# A nanobody against a stress responsive A/B barrel domain from Bauldia

The starting design is a nanobody (VHH) of 126 residues that lays its CDR3 against a strand of its target, a stress responsive A/B barrel domain from Bauldia, while CDR1 and CDR2 meet a neighboring helical stretch. All structures and binding effects described here come from modelling, and none is an experimental measurement.

Target sequence: MHTHTVFFWLKDDVDESGSEAFWKGLDLLTREPHVRDRRIGKPAATSRDVVDSTYACAIVLRFDDLSDHDAYQVSDEHQAFLDACLGMISRVQVYDVAETD

Starting nanobody sequence: QVQLVESGGGLVQAGDSLRLSCAASGRTSSKYSMGWFRQALGKEREFVAVIDGQDGSTYYTDSVKGRFTISRDNAKNTVYLQMNSLKPEDTAVYYCARLLVVPEDPSEFENQVDYWGQGTQVTVSS

This is the structural model for those sequences.
Amino acid sequence: MHTHTVFFWLKDDVDESGSEAFWKGLDLLTREPHVRDRRIGKPAATSRDVVDSTYACAIVLRFDDLSDHDAYQVSDEHQAFLDACLGMISRVQVYDVAETD
Amino acid sequence: QVQLVESGGGLVQAGDSLRLSCAASGRTSSKYSMGWFRQALGKEREFVAVIDGQDGSTYYTDSVKGRFTISRDNAKNTVYLQMNSLKPEDTAVYYCARLLVVPEDPSEFENQVDYWGQGTQVTVSS
């Protein structure tokens, strides 16, 4: 299993309408056929100093293997997400995890 | 799956001009931003110039403003750095970079780089 986790920060000028469009864009992106399991969310209401709660949205995507993840990255769904949503994003942080068991 | 290849570096004298090129290959998109960073011997890598893929806005570090110009040719997937009035202080390895997004704070530009080139040496003699 390969887990692809992405945290998004949105630009300050993104209003409620833009935020709704971004969430719809994530919903469509994460339905890409290679995605085995998807979680979409926002920062939990926790406040320890080690917790970074400054992002707006997060996705956690599981793939059967790295090859399926690579196919997702070049998919039409992924390109459509970039075309529709990339201009709203001010920062991205990505973690890719290979399961060891 | 993206490769960035710099060219155009070399040894020049103070006051000369150079033009660096960076060709991108593999999965590319004009929506991504491109930039140039440099690292002088014994120093941390610093941003030099960035061109935003969303609106074409350009950003320069203060020491190169008015002397350097970033531009891109989307049809060729190539970004350029025109370096005029070169100074010995410009001596460094210059790296092409692709950025996912361009944050408001330039100190965060390097954190958004997803692919680096191998670098090209620029040496400016006095």

Numbering runs sequentially along each chain and follows no antibody scheme. In the binder's CDR3, L100 rests on target V92, and V101 lies across target I89, S90 and R91. Binder Q112 leans on R91 and hydrogen-bonds to the backbone of V92, while binder E104 sits near target D12, a loop residue of the same charge.

On the helical side, R27 of CDR1 contacts target V74 and hydrogen-bonds to its backbone. Y32, also in CDR1, touches target L82, and Q54 of CDR2 meets target G87. Each mutant is built on and compared with the baseline, the best design so far.

## Q112L

Placing leucine at binder position 112 is computed to be strongly unfavorable. The original glutamine both lies against target R91 and hydrogen-bonds to the V92 backbone, whereas the mutant cannot be placed on the target with confidence. Leucine has similar bulk but no amide, which suggests that the polar link to the strand matters. The starting design remains the baseline.

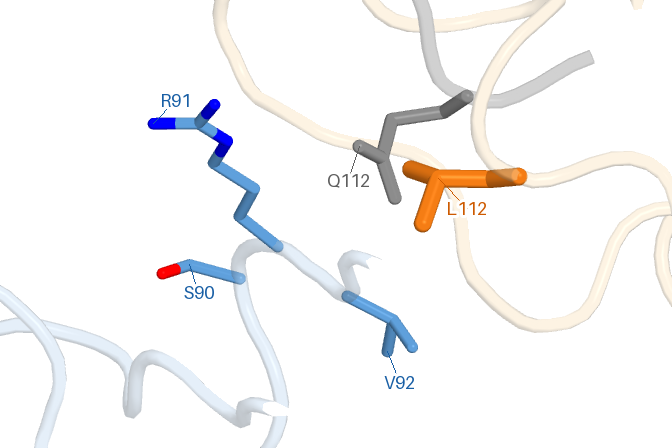
Q112L beside target S90, R91 and V92, with the old side chain in gray, the new one in orange and target residues in blue. Throughout, dashed lines are the polar contacts of just the one model drawn; the text counts only contacts that most of the models share.

## E104Y

The CDR3 mutation E104Y is computed to be favorable. Glutamate holds a negative charge close to target D12. Tyrosine removes that charge, settles against D12 and S90, and hydrogen-bonds to the D12 backbone, so a likely repulsion gives way to a useful contact. Further along the loop, binder E108 gains a salt bridge with target R91. This mutant becomes the baseline.

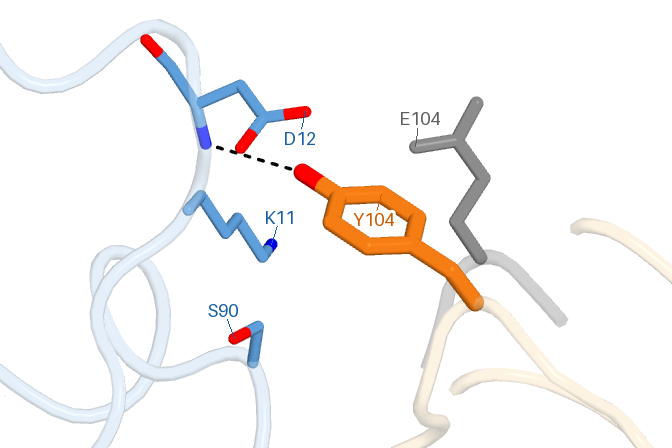
E104Y with target K11, D12 and S90.

## E108Y

A tyrosine at position 108 of CDR3 is computed to be favorable. The mutation gives up the salt bridge to target R91 and packs against that arginine instead, while binder N111 picks up a hydrogen bond to target Q93.

Arginine offers an aromatic ring both a flat, charged head and a long aliphatic stem. Such packing may be worth more than an ion pair that must compete with water. Y108 is carried forward.

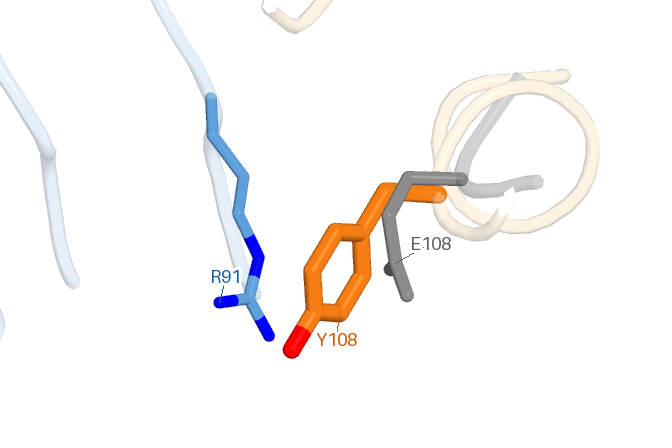
E108Y with target R91.

## S29R and L100I

Together, S29R in CDR1 and L100I in CDR3 are computed to be favorable. Serine has no lasting contact with the target, but arginine reaches the helix, lying along L82 and forming a salt bridge with D83. At position 100, leucine only grazes target L86 in the current baseline, and isoleucine rests on target V92.

Both changes make chemical sense, with one pairing opposite charges and the other joining nonpolar surfaces. Their separate contributions are unknown, and both enter the baseline.

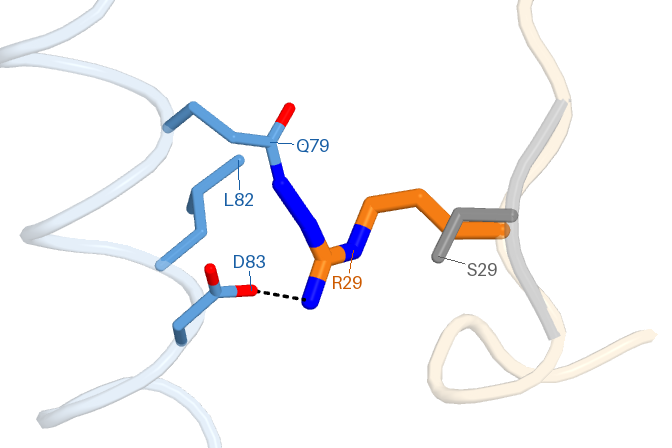
S29R with target Q79, L82 and D83.

## Y108F

The mutation Y108F is computed to be roughly neutral. Phenylalanine lies against target R91 just as tyrosine does, which implies that the ring does the work and the hydroxyl adds little. The baseline keeps Y108.

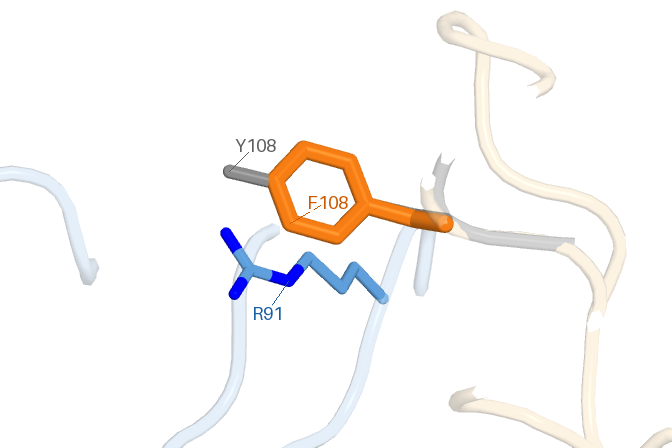
Y108F with target R91.

## Y108Q

Glutamine at position 108 is computed to be unfavorable. It only brushes target R91, where tyrosine packs, and binder N111 loses its hydrogen bond to target Q93. In CDR1, R29 gains a hydrogen bond to target Q79 and K31 comes to rest on target D83, but these gains apparently do not make up for the missing ring. The mutation is dropped.

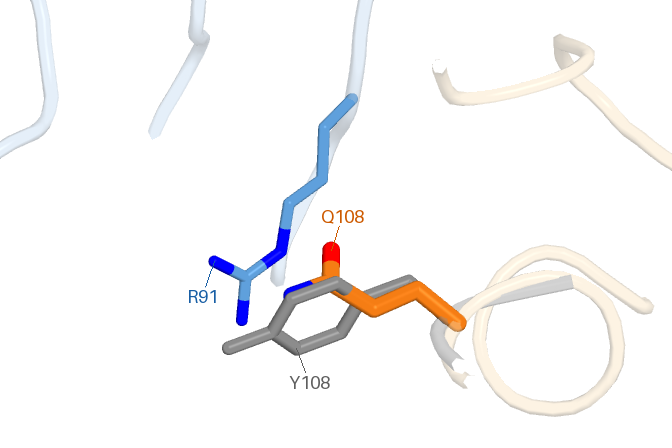
Y108Q with target R91.

## Y108Q and Q112N

Combining Y108Q with Q112N is computed to be strongly unfavorable. Both original binder residues lean on target R91, and Q112 also bonds to the V92 backbone. With both replaced, no reliable binding arrangement emerges.

Asparagine keeps the amide but is one carbon shorter, so it may fail to reach the strand. Y108Q alone does less damage, which points to an added cost from Q112N, at least in this combination. The baseline is unchanged.

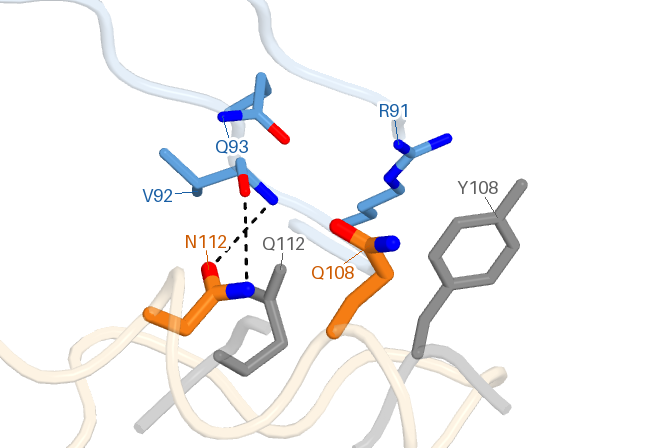
Q112N and Y108Q with target R91, V92 and Q93.

## P103L

For P103L in CDR3, the effect is computed to be strongly unfavorable. The proline makes only glancing contact with target S90, yet the leucine mutant has no dependable placement on the target. So small a contact does not explain the loss. Proline restricts the backbone, and it may hold the loop in the shape that its neighbors need. P103 stays.

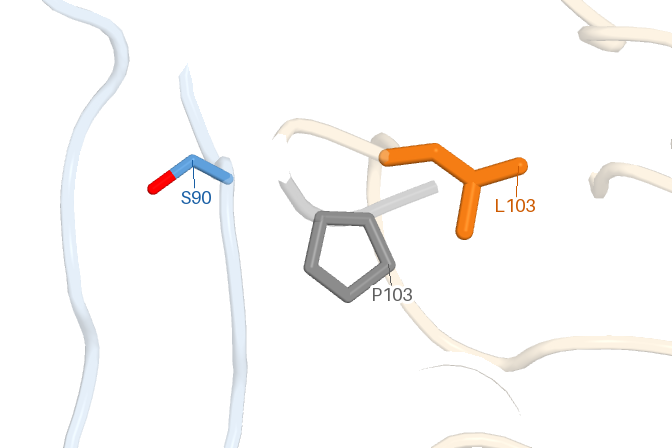
P103L near target S90, with the mutant laid onto the earlier design's pose.

## Y108Q and Q112F

The pairing of Y108Q with Q112F is computed to be strongly unfavorable. The baseline's contacts with target R91 and V92 give way to a complex too uncertain to interpret. A ring at position 112 does not stand in for the one removed from 108, and phenylalanine has no side-chain group to bond with the V92 backbone. Alongside the leucine and asparagine mutants, this suggests that position 112 needs both the reach and the amide of glutamine. Neither mutation is kept.

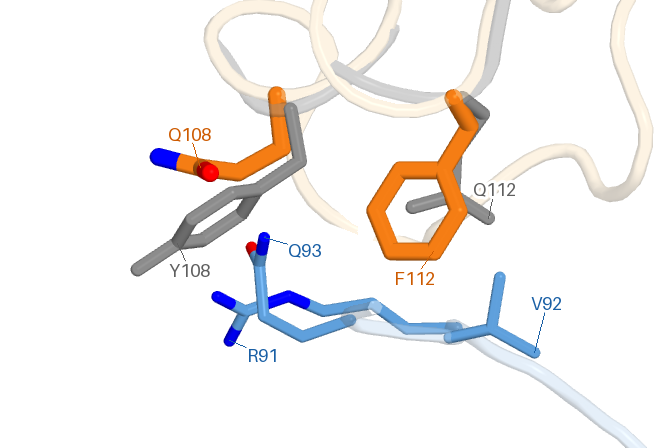
Q112F and Y108Q near target R91, V92 and Q93, with the mutant laid onto the earlier design's pose.

## Y108N

Changing Y108 to asparagine is computed to be unfavorable. The short side chain keeps no consistent contact with the target, leaving R91 without its aromatic partner, and the bond from binder N111 to target Q93 disappears. Both amides lose that bond, so a ring at 108 may also help to position the nearby stretch of CDR3. Tyrosine is retained.

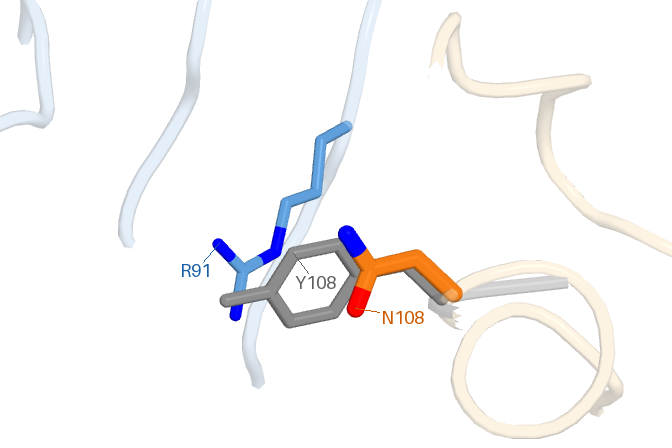
Y108N with target R91.

## Y104D

With aspartate at position 104, the change is computed to be unfavorable. In the baseline, Y104 lies against target K11, D12 and S90 and hydrogen-bonds to the D12 backbone. Aspartate gives up these contacts and puts a negative charge beside D12, as the original glutamate does. Despite the nearby lysine, this part of the target appears to suit an acid poorly. Y104 remains.

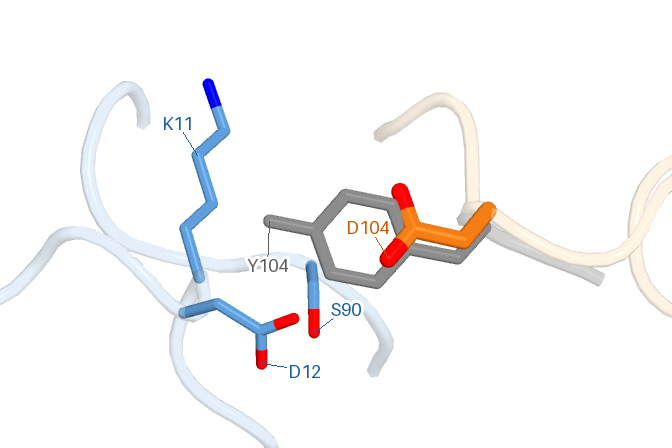
Y104D with target K11, D12 and S90.

## Y104S and Y108W

The double mutation Y104S and Y108W is computed to be strongly unfavorable. Serine makes no stable contact in place of the tyrosine's hold on target K11, D12 and S90, while tryptophan still lies against target R91.

The vacated site at 104 is a plausible cause, and would mean that avoiding a negative charge there is not enough. Neither mutation is tested alone, however, so the larger ring at 108 may also carry a cost. The baseline keeps both tyrosines.

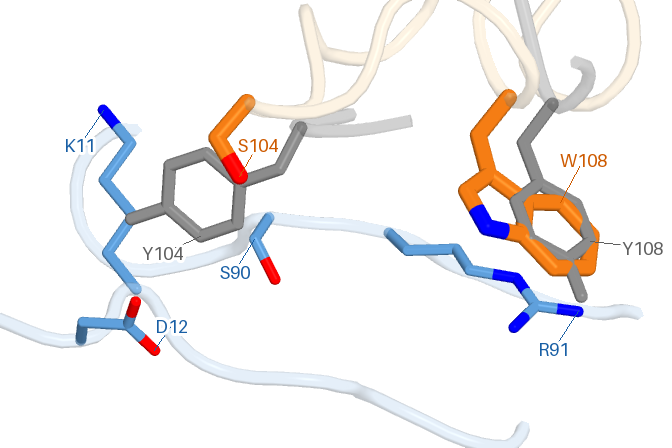
Y104S and Y108W with target K11, D12, S90 and R91.

## V101N

Asparagine in place of V101 in CDR3 is computed to be strongly unfavorable. The valine nestles among target L86, I89, S90 and R91, where the helix leads into the strand, and the mutant yields no trustworthy pose. An amide pressed against leucine and isoleucine would probably shed its water without finding enough hydrogen-bond partners in return. V101 is kept.

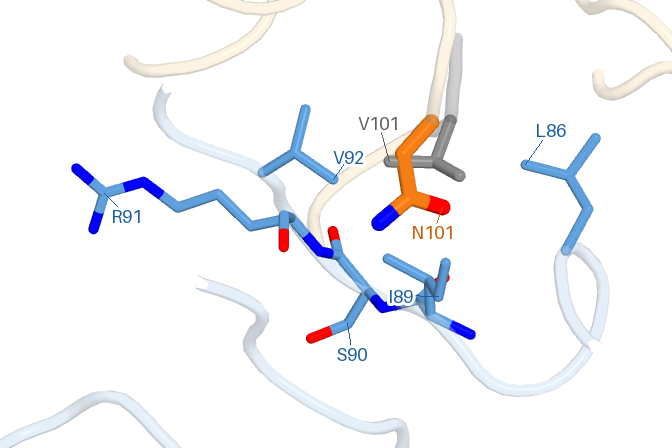
V101N near target L86, I89, S90, R91 and V92, with the mutant laid onto the earlier design's pose.

## K31M

In CDR1, K31M is computed to be about neutral. Lysine scarcely meets target L86, whereas methionine spreads over L82, D83 and L86. A flexible nonpolar chain suits the leucines, yet the broader contact brings no clear predicted benefit, and the contacts do not show why. The baseline retains K31.

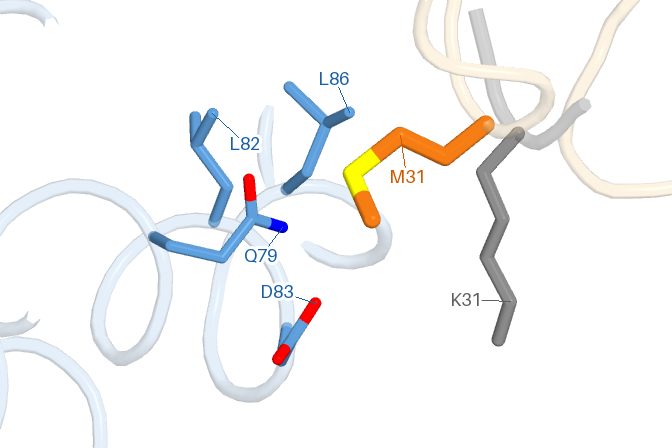
K31M with target Q79, L82, D83 and L86.

## P103T

Replacing P103 with threonine is computed to be strongly unfavorable. Threonine packs against target R91, where proline merely skims S90, but the neighboring binder Y104 loses its contact with S90. That shift fits the idea that proline sets the shape of the loop, a role that neither threonine nor leucine seems able to fill. The mutation is not adopted.

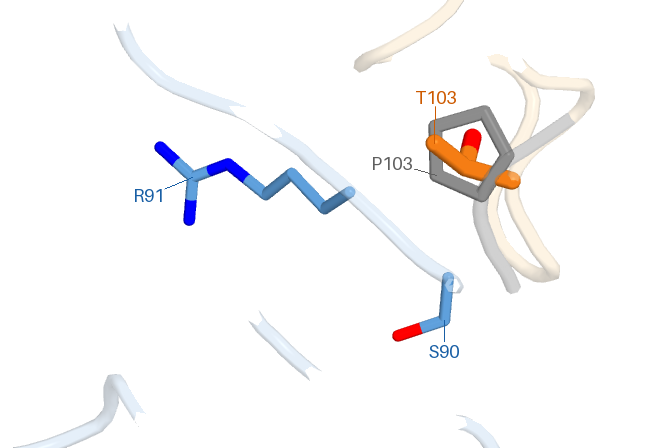
P103T with target S90 and R91.

## K31S

A serine at position 31 is computed to be favorable. Like lysine, it only grazes target L86, so its contacts do not explain the gain. Because methionine also removes the charge and is about neutral, small size is a more plausible reason than loss of charge alone. This mutant becomes the baseline.

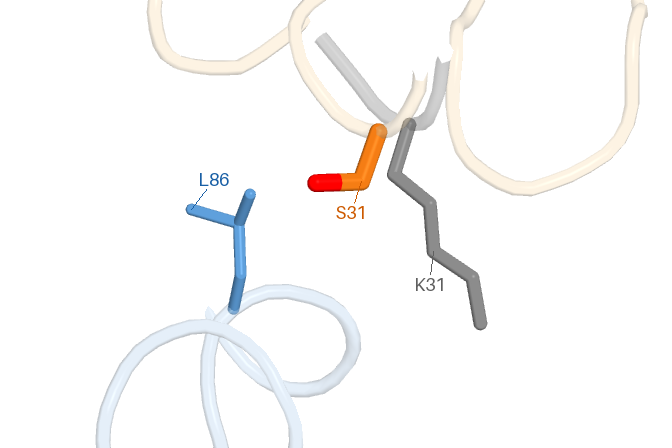
K31S with target L86.

## The resulting design and what the target prefers

The best design overall carries S29R, K31S, L100I, E104Y and E108Y. It is computed to be far more favorable than the starting design, and its interface is predicted with confidence.

Final nanobody sequence: QVQLVESGGGLVQAGDSLRLSCAASGRTRSSYSMGWFRQALGKEREFVAVIDGQDGSTYYTDSVKGRFTISRDNAKNTVYLQMNSLKPEDTAVYYCARLIVVPYDPSYFENQVDYWGQGTQVTVSS

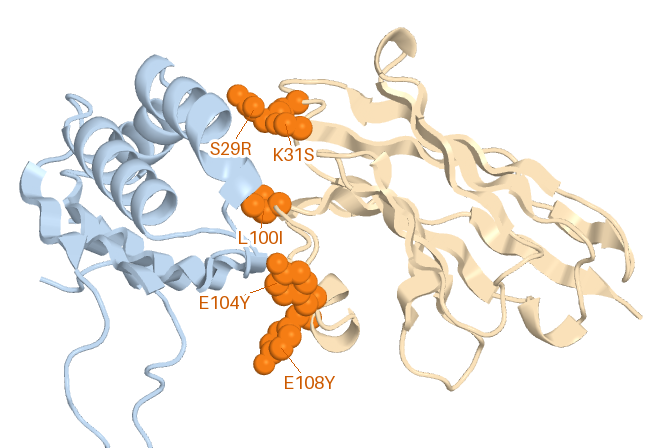
The whole final complex, with the target in pale blue, the binder in pale orange and the side chains that differ from the start as orange spheres.

The predictions favor a CDR3 fitted closely to the target strand from S90 to Q93. Binder position 101 calls for a compact nonpolar side chain such as valine against target L86 and I89, and position 112 for glutamine bonded to the V92 backbone. Position 108 prefers tyrosine or phenylalanine against target R91, with binder N111 bonding to Q93 nearby. Position 104 prefers tyrosine against target K11, D12 and S90, and position 103 favors proline despite its slight contact.

Along the helical stretch, the favored design has binder R27 on target V74, Y32 on L86, Q54 on G87 and a small serine at position 31. Binder R29 bonds to target Q79 and pairs with D83, although its predicted benefit is established only together with I100 on target V92.

The predictions argue against an acid at binder position 104, an amide in place of the ring at 108, a polar residue such as asparagine at 101, and replacing P103 or Q112.